# Editing a minibinder against an HTH cro/C1-type domain protein

The surface this binder covers combines an extended loop, a hydrophobic patch and charged side chains on and around nearby helices. It belongs to an HTH cro/C1-type domain-containing protein from unclassified Desulfobulbaceae. All structures and binding effects described here come from computation rather than measurement.

Target sequence: MNLQTINDINGKAEYVLIPVQVFEALKEQIEDELAGLEAWADQEEDFVNFDPADYVENPVALARIQAQVKQIDLARHMKVTQSYISKLEHADHVSDEAMQKISAALREMRRS

Starting binder, 64 residues: RKVYRWRYGALSVLIIVIEKEDGTVIVIVIVFPDEDVSEDDFDFYLRDIIRVIRSFIRRLLRRR

The two are predicted to dock like this:
């Protein structure tokens, strides 16, 4: 299994790139703790469960991500453009009617 | 210091947050495919993961 580090370097000040030398030092210091990570995942660990509902504020984006449905697939199901879905997911406010349509569509897609 | 775990589709996401004494925050995100995932599906899920991580980091830096 390959370990990957994901960094968004598109100029957002919210991310810090870690030099490879620093990452390798951290890996060496905790290599035994990282070894058997799959085996440790079967045991209770001091992991904090990450819930995207605590961090994703847009309700359309949250519902789609929780349903694990691609934007393009949701758009096709609703017969709208992917751009329309993206616009809803970046809006400050989503009407109750739009949200209801999104929720219903996602529910229908999960039932297949 | 804190380690977060999130499962998204066929991917497991491990988020490691290190806060240094000078106020620097380092976020390391490791993505594991739990099963066979096509490159197209991996890229698609990755975009959603990055969006969620951006919101997480934004919240982390402002709420502290």
């Amino acid at each position: 299994m390959n370990l990957q580090t994901i960094n968004d370097i598109n100029g957002k000040a919210e991310y810090v790139l870690i030099p490879v030398q620093v990452f390798e030092a951290l890996k060496e210091q905790i290599e035994d703790e990282l070894a058997g990570l799959e085996a440790w995942a079967d045991q209770e660990e001091d992991f904090v469960n990450f819930d995207p509902a605590d961090y994703v504020e847009n309700p359309v984006a949250l519902a789609r991500i929780q349903a694990q449905v691609k934007q393009i697939d949701l758009a096709r199901h609703m017969k709208v453009t992917q751009s329309y879905i993206s616009k809803l997911e970046h809006a400050d406010h989503v009407s109750d009617e739009a949200m209801q349509k999104i929720s219903a569509a996602l529910r229908e897609m999960r039932r297949s | 210091r804190k380690v977060y775990r999130w499962r998204y589709g066929a991917l497991s996401v491990l988020i490691i947050v290190i806060e240094k004494e000078d106020g620097t925050v380092i976020v390391i995100v490791i993505v594991f495919p739990d099963e066979d995932v096509s490159e197209d599906d991996f890229d698609f899920y990755l975009r959603d993961i990055i969006r969620v991580i951006r919101s997480f980091i934004r919240r982390l830096l402002r709420r502290r």

The binder's first strand pairs with the backbone of target V48 and F50. Its helix lies across target F50, Y55 and I65, reaching R64, K70 and E89. Each candidate is compared with the working design, the best so far. Edits always refer to the binder.

## G9A

Binder G9, in a loop, makes a backbone hydrogen bond to target Q68. Alanine is predicted to be advantageous and enters the working design. The bond remains, so contacts do not explain the gain; alanine may stiffen the loop.

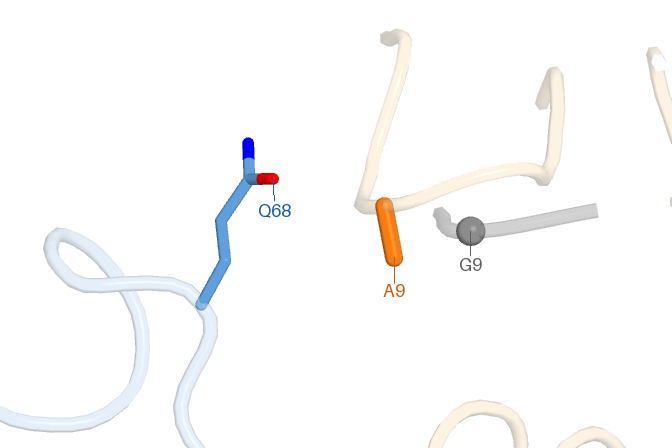
G9A beside target Q68, with the old side chain gray, the new one orange and target residues blue. In every panel, a dashed line is a polar contact in that particular model; the text goes by what most predictions agree on, which may be fewer bonds.

## R51I and I53R

In the helix, R51 forms a salt bridge and hydrogen bond with target E89, while I53 touches target I6. The pair is a predicted loss. The binder shifts: I51 only grazes its neighbors, R53 meets target Y15, and A9's bond disappears. Isoleucine cannot reproduce arginine's polar contacts, though either edit could be responsible.

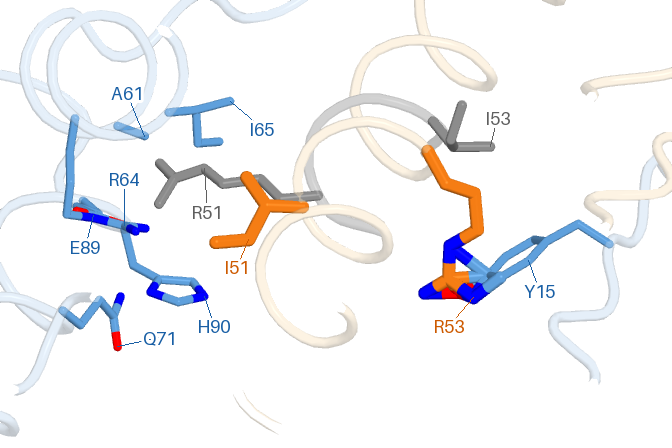
R51I and I53R with target Y15, R64, I65 and E89.

## Y8M and I15V

Y8, on the first strand, rests against target I65 and Q68; I15, on the second, meets target F50. A large predicted loss follows. The binder moves, M8 keeps only I65, V15 loses F50, and A9's bond breaks. Both replacements probably leave too little surface against the target.

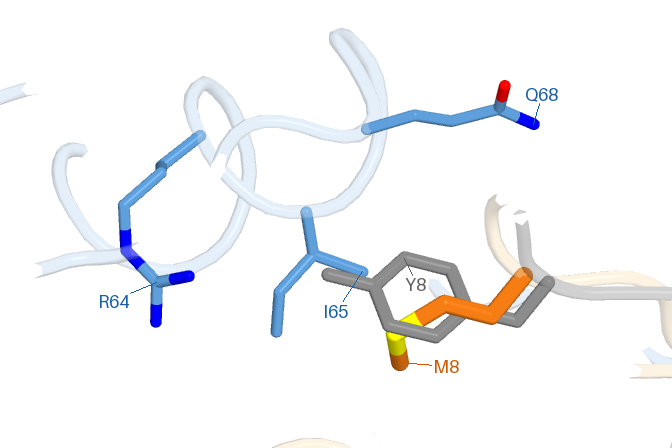
Y8M with target R64, I65 and Q68.

## Y8M and S55N

This candidate replaces Y8, the neighbor of target I65 and Q68, along with helical S55, which touches target Y55 and hydrogen-bonds to its backbone. It is predicted to be damaging. N55 preserves serine's contacts, but M8 and A9 again lose Q68, suggesting that tyrosine helps position the adjoining loop.

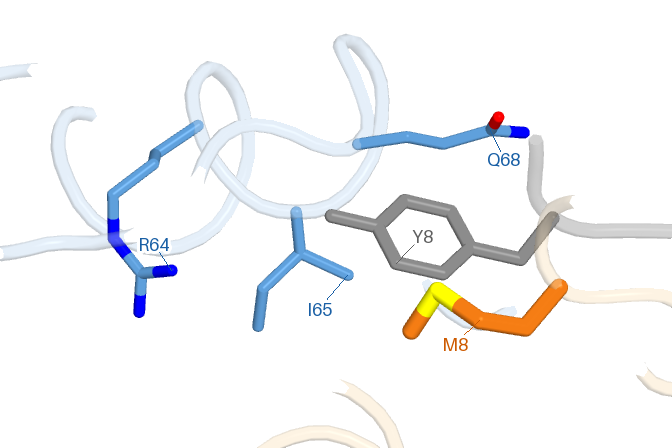
Y8M near target R64, I65 and Q68.

## F44M and R51H

Helical F44 lies against target K70 and I72, and R51 pairs with target E89. These edits are predicted to be tolerated, without improving the working design. M44 keeps both neighbors, while H51 trades E89 for target H90. The salt bridge therefore seems replaceable.

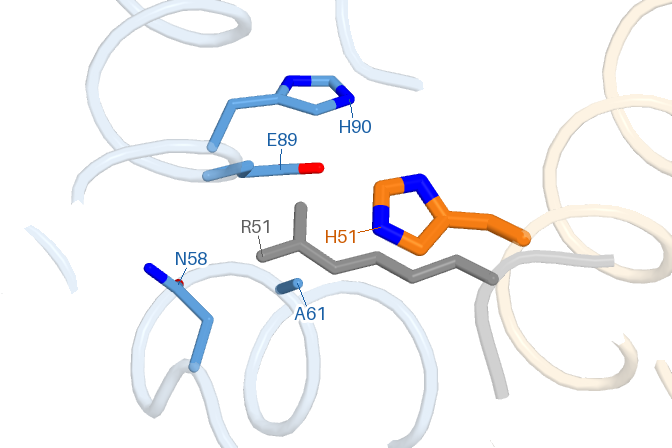
R51H with target N58, A61, E89 and H90.

## A9L and D48F

A9 bonds to target Q68 through its backbone. D48, in the helix, forms a salt bridge with target R64 and touches I65. The predicted loss is large, and no reliable binding arrangement emerges. Phenylalanine removes a complementary charge and both edits add bulk, so crowding and charge loss are each plausible causes.

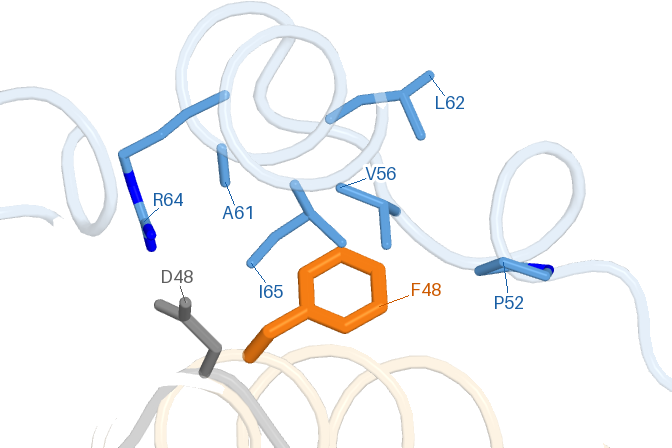
D48F among target V56, A61, R64 and I65.

## I15L, V25L, V29M and I53S

I15 touches target F50, and I53 touches target I6. On the third strand, V29 brushes target L17 and V25 has no regular partner. Together the edits are predicted to be damaging. L15 only skims F50, the other three make no lasting contact, and binder I16 leaves target L37. Thinner hydrophobic packing is a likely cause.

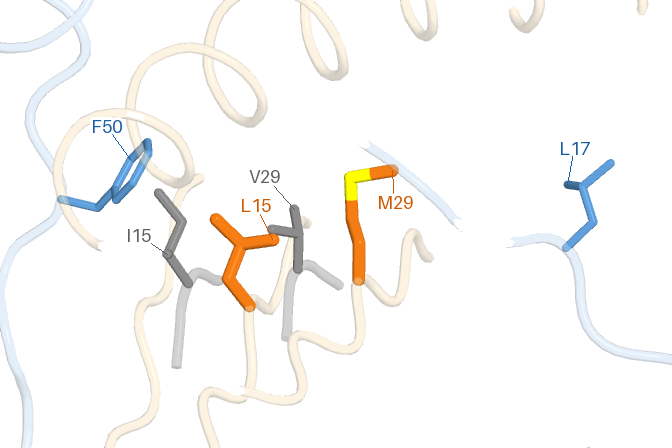
I15L and V29M with target L17 and F50.

## V52H

Helical V52 sits against target F50 and P52. Histidine is predicted to be severely damaging. The complex can no longer be modelled with confidence, probably because a larger, polar ring fits poorly in this hydrophobic spot.

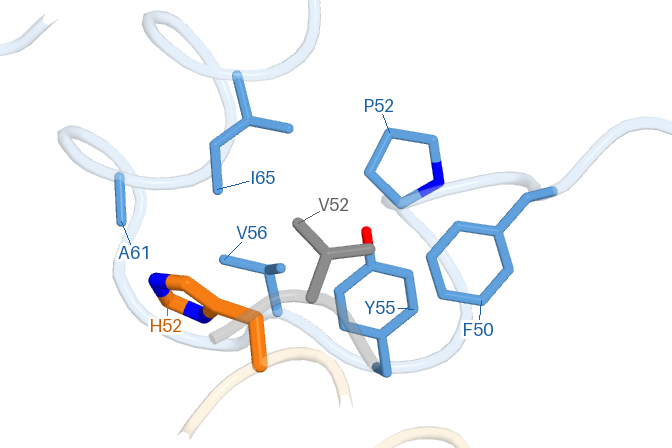
V52H among target F50, P52, Y55, V56 and I65.

## R47P and D48K

R47 grazes target Q82, and its helical neighbor D48 pairs with target R64. The result is a large predicted loss, with no dependable placement of the binder. Proline can disrupt a helix, and lysine would face arginine's like charge; either might suffice.

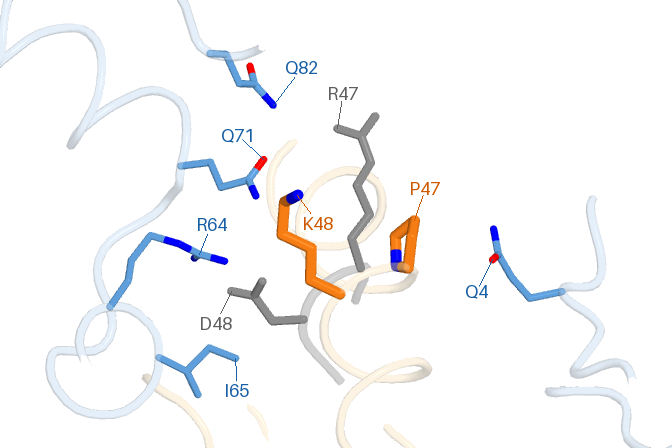
R47P and D48K laid onto the earlier design's pose, near target R64, I65 and Q82.

## F32Y and F44M

F32, on the third strand, contacts target V20, while F44 contacts target K70 and I72. There is no clear predicted change, and the working design stays. Y32 lets go of V20 and M44 retains both partners, suggesting that neither position requires phenylalanine.

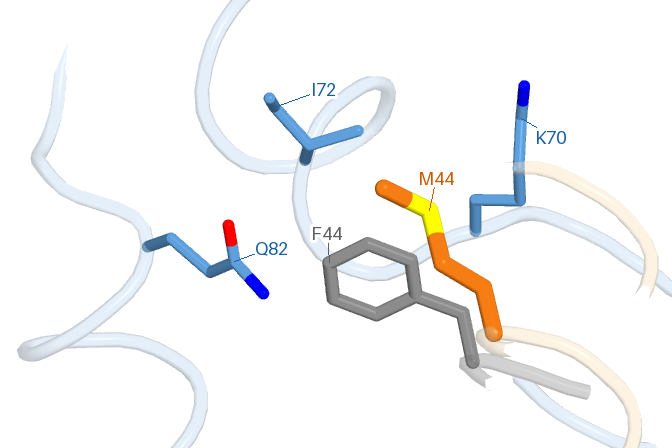
F44M with target K70, I72 and Q82.

## L61K

Near the helix's end, L61 lightly touches target E14 and Y15. Lysine is predicted to be tolerated but is not kept. K61 finds no stable partner; elsewhere, binder R62 pairs with target E57 and binder S55 loses its hydrogen bond. This peripheral position probably contributes little.

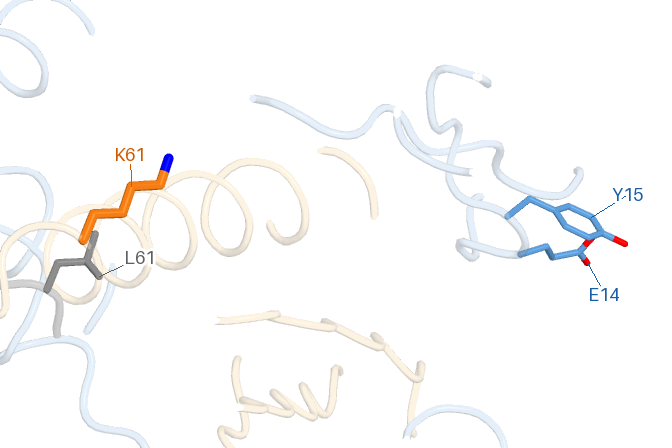
L61K near target E14 and Y15.

## F56W

Helical F56 nestles against target F50 and Y55. Tryptophan brings a predicted loss. W56 touches the same residues, so the contacts offer no explanation, although the larger ring may fit less comfortably.

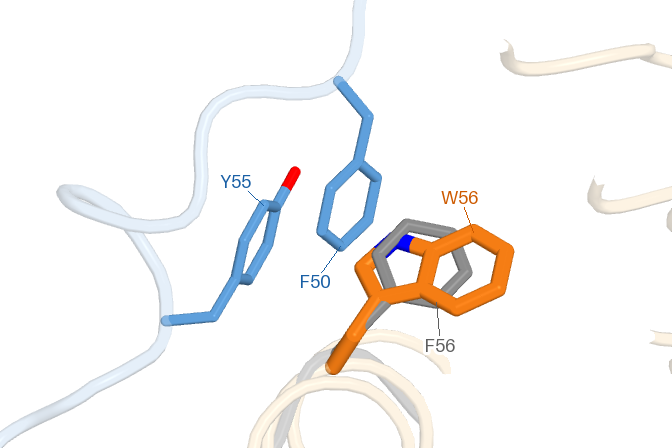
F56W with target F50 and Y55.

## Y8R and V25W

Y8 covers target I65 and Q68, whereas V25 has no consistent target contact. The combination is predicted to be very damaging, leaving the binder's position uncertain. Arginine would bring positive charge near target R64 and hydrophobic I65, but bulky tryptophan could also disturb the binder's fold.

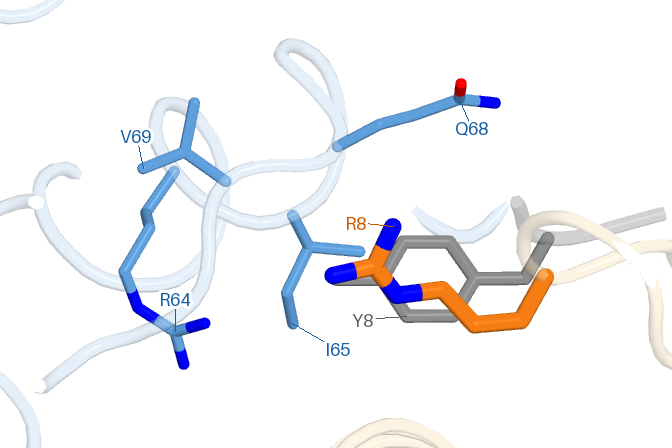
Y8R with target R64, I65, Q68 and V69.

## R1S and R5L

Terminal R1 touches target W40. R5, on the first strand, lies against target F47 and pairs with the backbone of V48 and F50. This candidate is a predicted gain and becomes the working design. S1 releases W40, and L5 keeps F47 and V48 but loses the F50 bond. Leucine may suit the aromatic F47 better, though the edits are not separated.

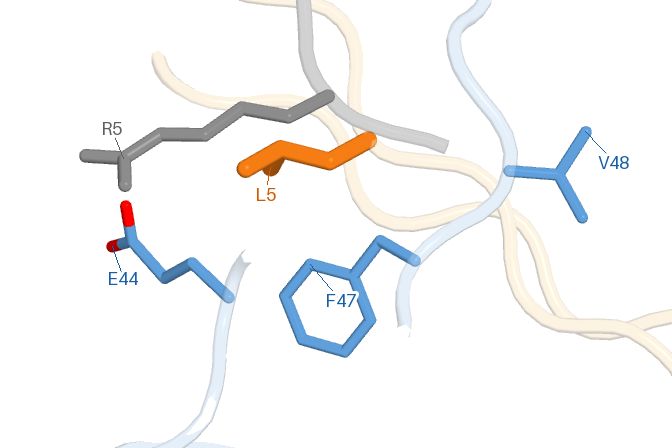
R5L with target E44, F47 and V48.

## Y45F and R51Y

Helical Y45 touches target K70. R51 pairs with target E89 but also sits near positively charged R64. The edits are predicted to be advantageous, and both carry forward. F45 keeps K70; Y51 meets target A61 and H90 while hydrogen-bonding to E89's backbone. Binder L5 regains its F50 bond. Tyrosine plausibly adds packing and relieves repulsion, but Y45F may share the credit.

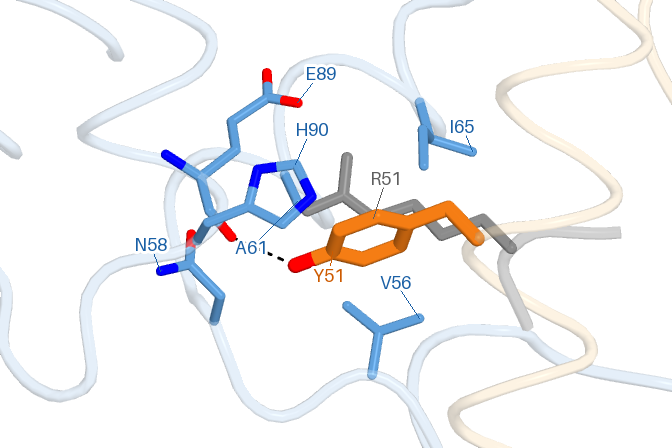
R51Y with target V56, A61, I65, E89 and H90.

## T24Q and D48T

T24, on the third strand, has no settled contact, while D48 meets target R64 and I65. A predicted loss results. Q24 brushes target K12, and T48 keeps I65 but offers R64 only a hydrogen bond. Losing the salt bridge is the likelier cause, consistent with the other replacements of D48.

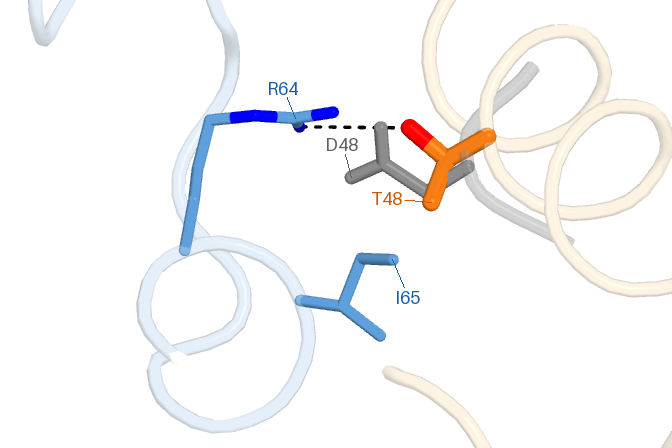
D48T with target R64 and I65.

## L14R

In the working design, second-strand L14 has no regular target partner. Arginine is predicted to be neutral and is not adopted. The binder shifts, but R14 also finds no partner, which may explain the indifference.

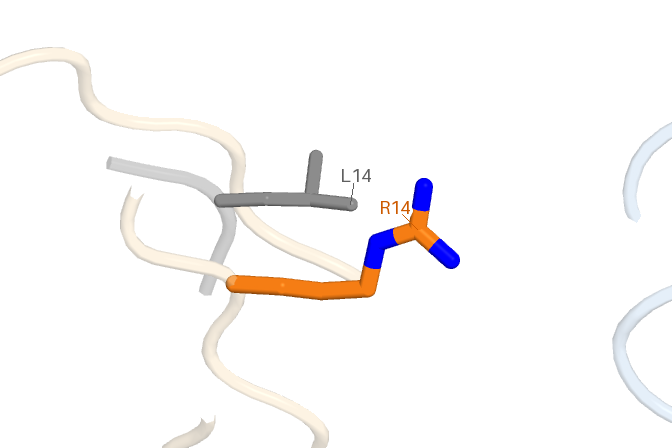
L14R, with no target residue close enough to be drawn.

## L14R, D36G, F44D and S55L

L14 and loop residue D36 lack lasting contacts. F44 touches target K70 and I72, and S55 touches target Y55 and V56. The set is predicted to be advantageous and joins the working design. As the binder shifts, R14 forms a salt bridge with target D42, and D44 gives up I72 but forms one with K70. L55 keeps serine's neighbors, and G36 remains unengaged. Charge pairing and a more hydrophobic residue at 55 may both help. Since L14R alone is neutral, any benefit from it seems to depend on the other edits.

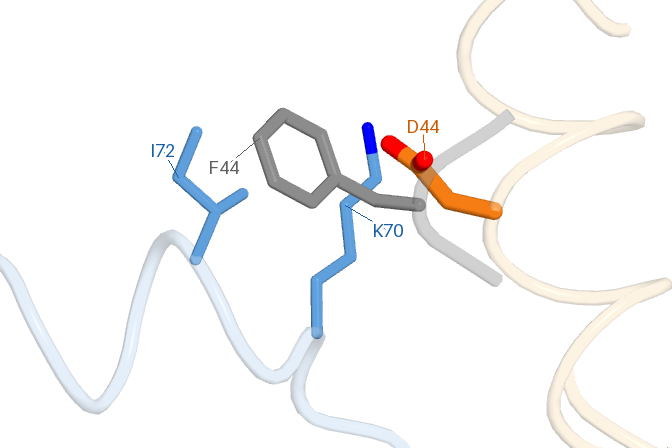
F44D with target K70 and I72.

## F32R and D40E

F32 now has no consistent target contact, and helical D40 only skims target K70. The pair is predicted to be tolerated, leaving the working design unchanged. R32 gains no partner and E40 still grazes K70, so both positions appear peripheral.

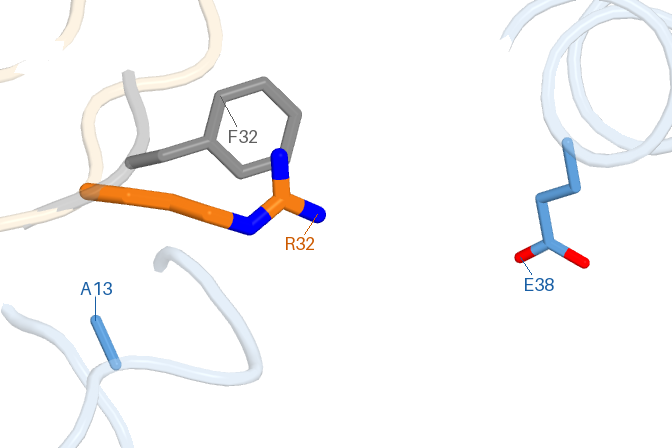
F32R near target A13 and E38.

## The final design

The best design carries R1S, R5L, G9A, L14R, D36G, F44D, Y45F, R51Y and S55L. It represents a large predicted gain over the start, and its interface is modelled with confidence.

Final sequence: SKVYLWRYAALSVRIIVIEKEDGTVIVIVIVFPDEGVSEDDFDDFLRDIIYVIRLFIRRLLRRR

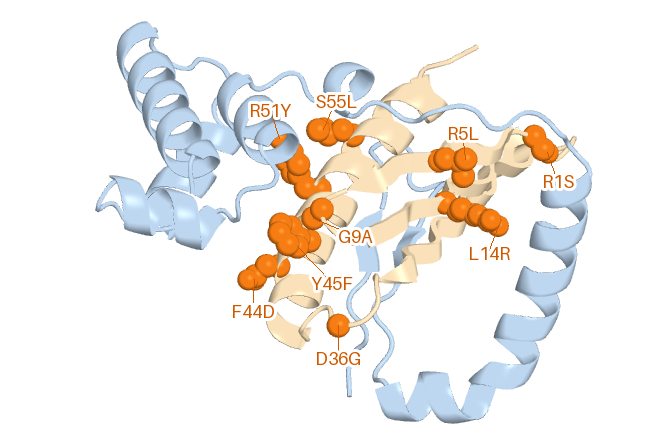
The final complex, with the target pale blue, the binder pale orange and side chains that differ from the start as orange spheres.

## What this target wants

The predictions favor a first strand that pairs with target V48 and F50, with binder V3 and L5 against target F47. They favor tyrosine at binder position 8, covering target I65 and Q68, followed by a small alanine.

The hydrophobic center is target F50, P52, Y55 and V56, covered by binder W6, I15, V52, L55 and F56. Fit appears to matter more than size: histidine at 52 and tryptophan at 56 are each predicted to be damaging alone. Beside this patch, binder Y51 supplies both a ring for packing and a hydrogen bond to target E89's backbone.

Around the center, the predictions favor complementary charges: binder D48 facing target R64, binder D41 and D44 facing target K70, and possibly binder R14 facing target D42. Binder positions 32, 40 and 61 appear more forgiving. Replacing Y8, I15, I53 or D48, or putting proline in the helix, looks best avoided, although that evidence comes from combined edits.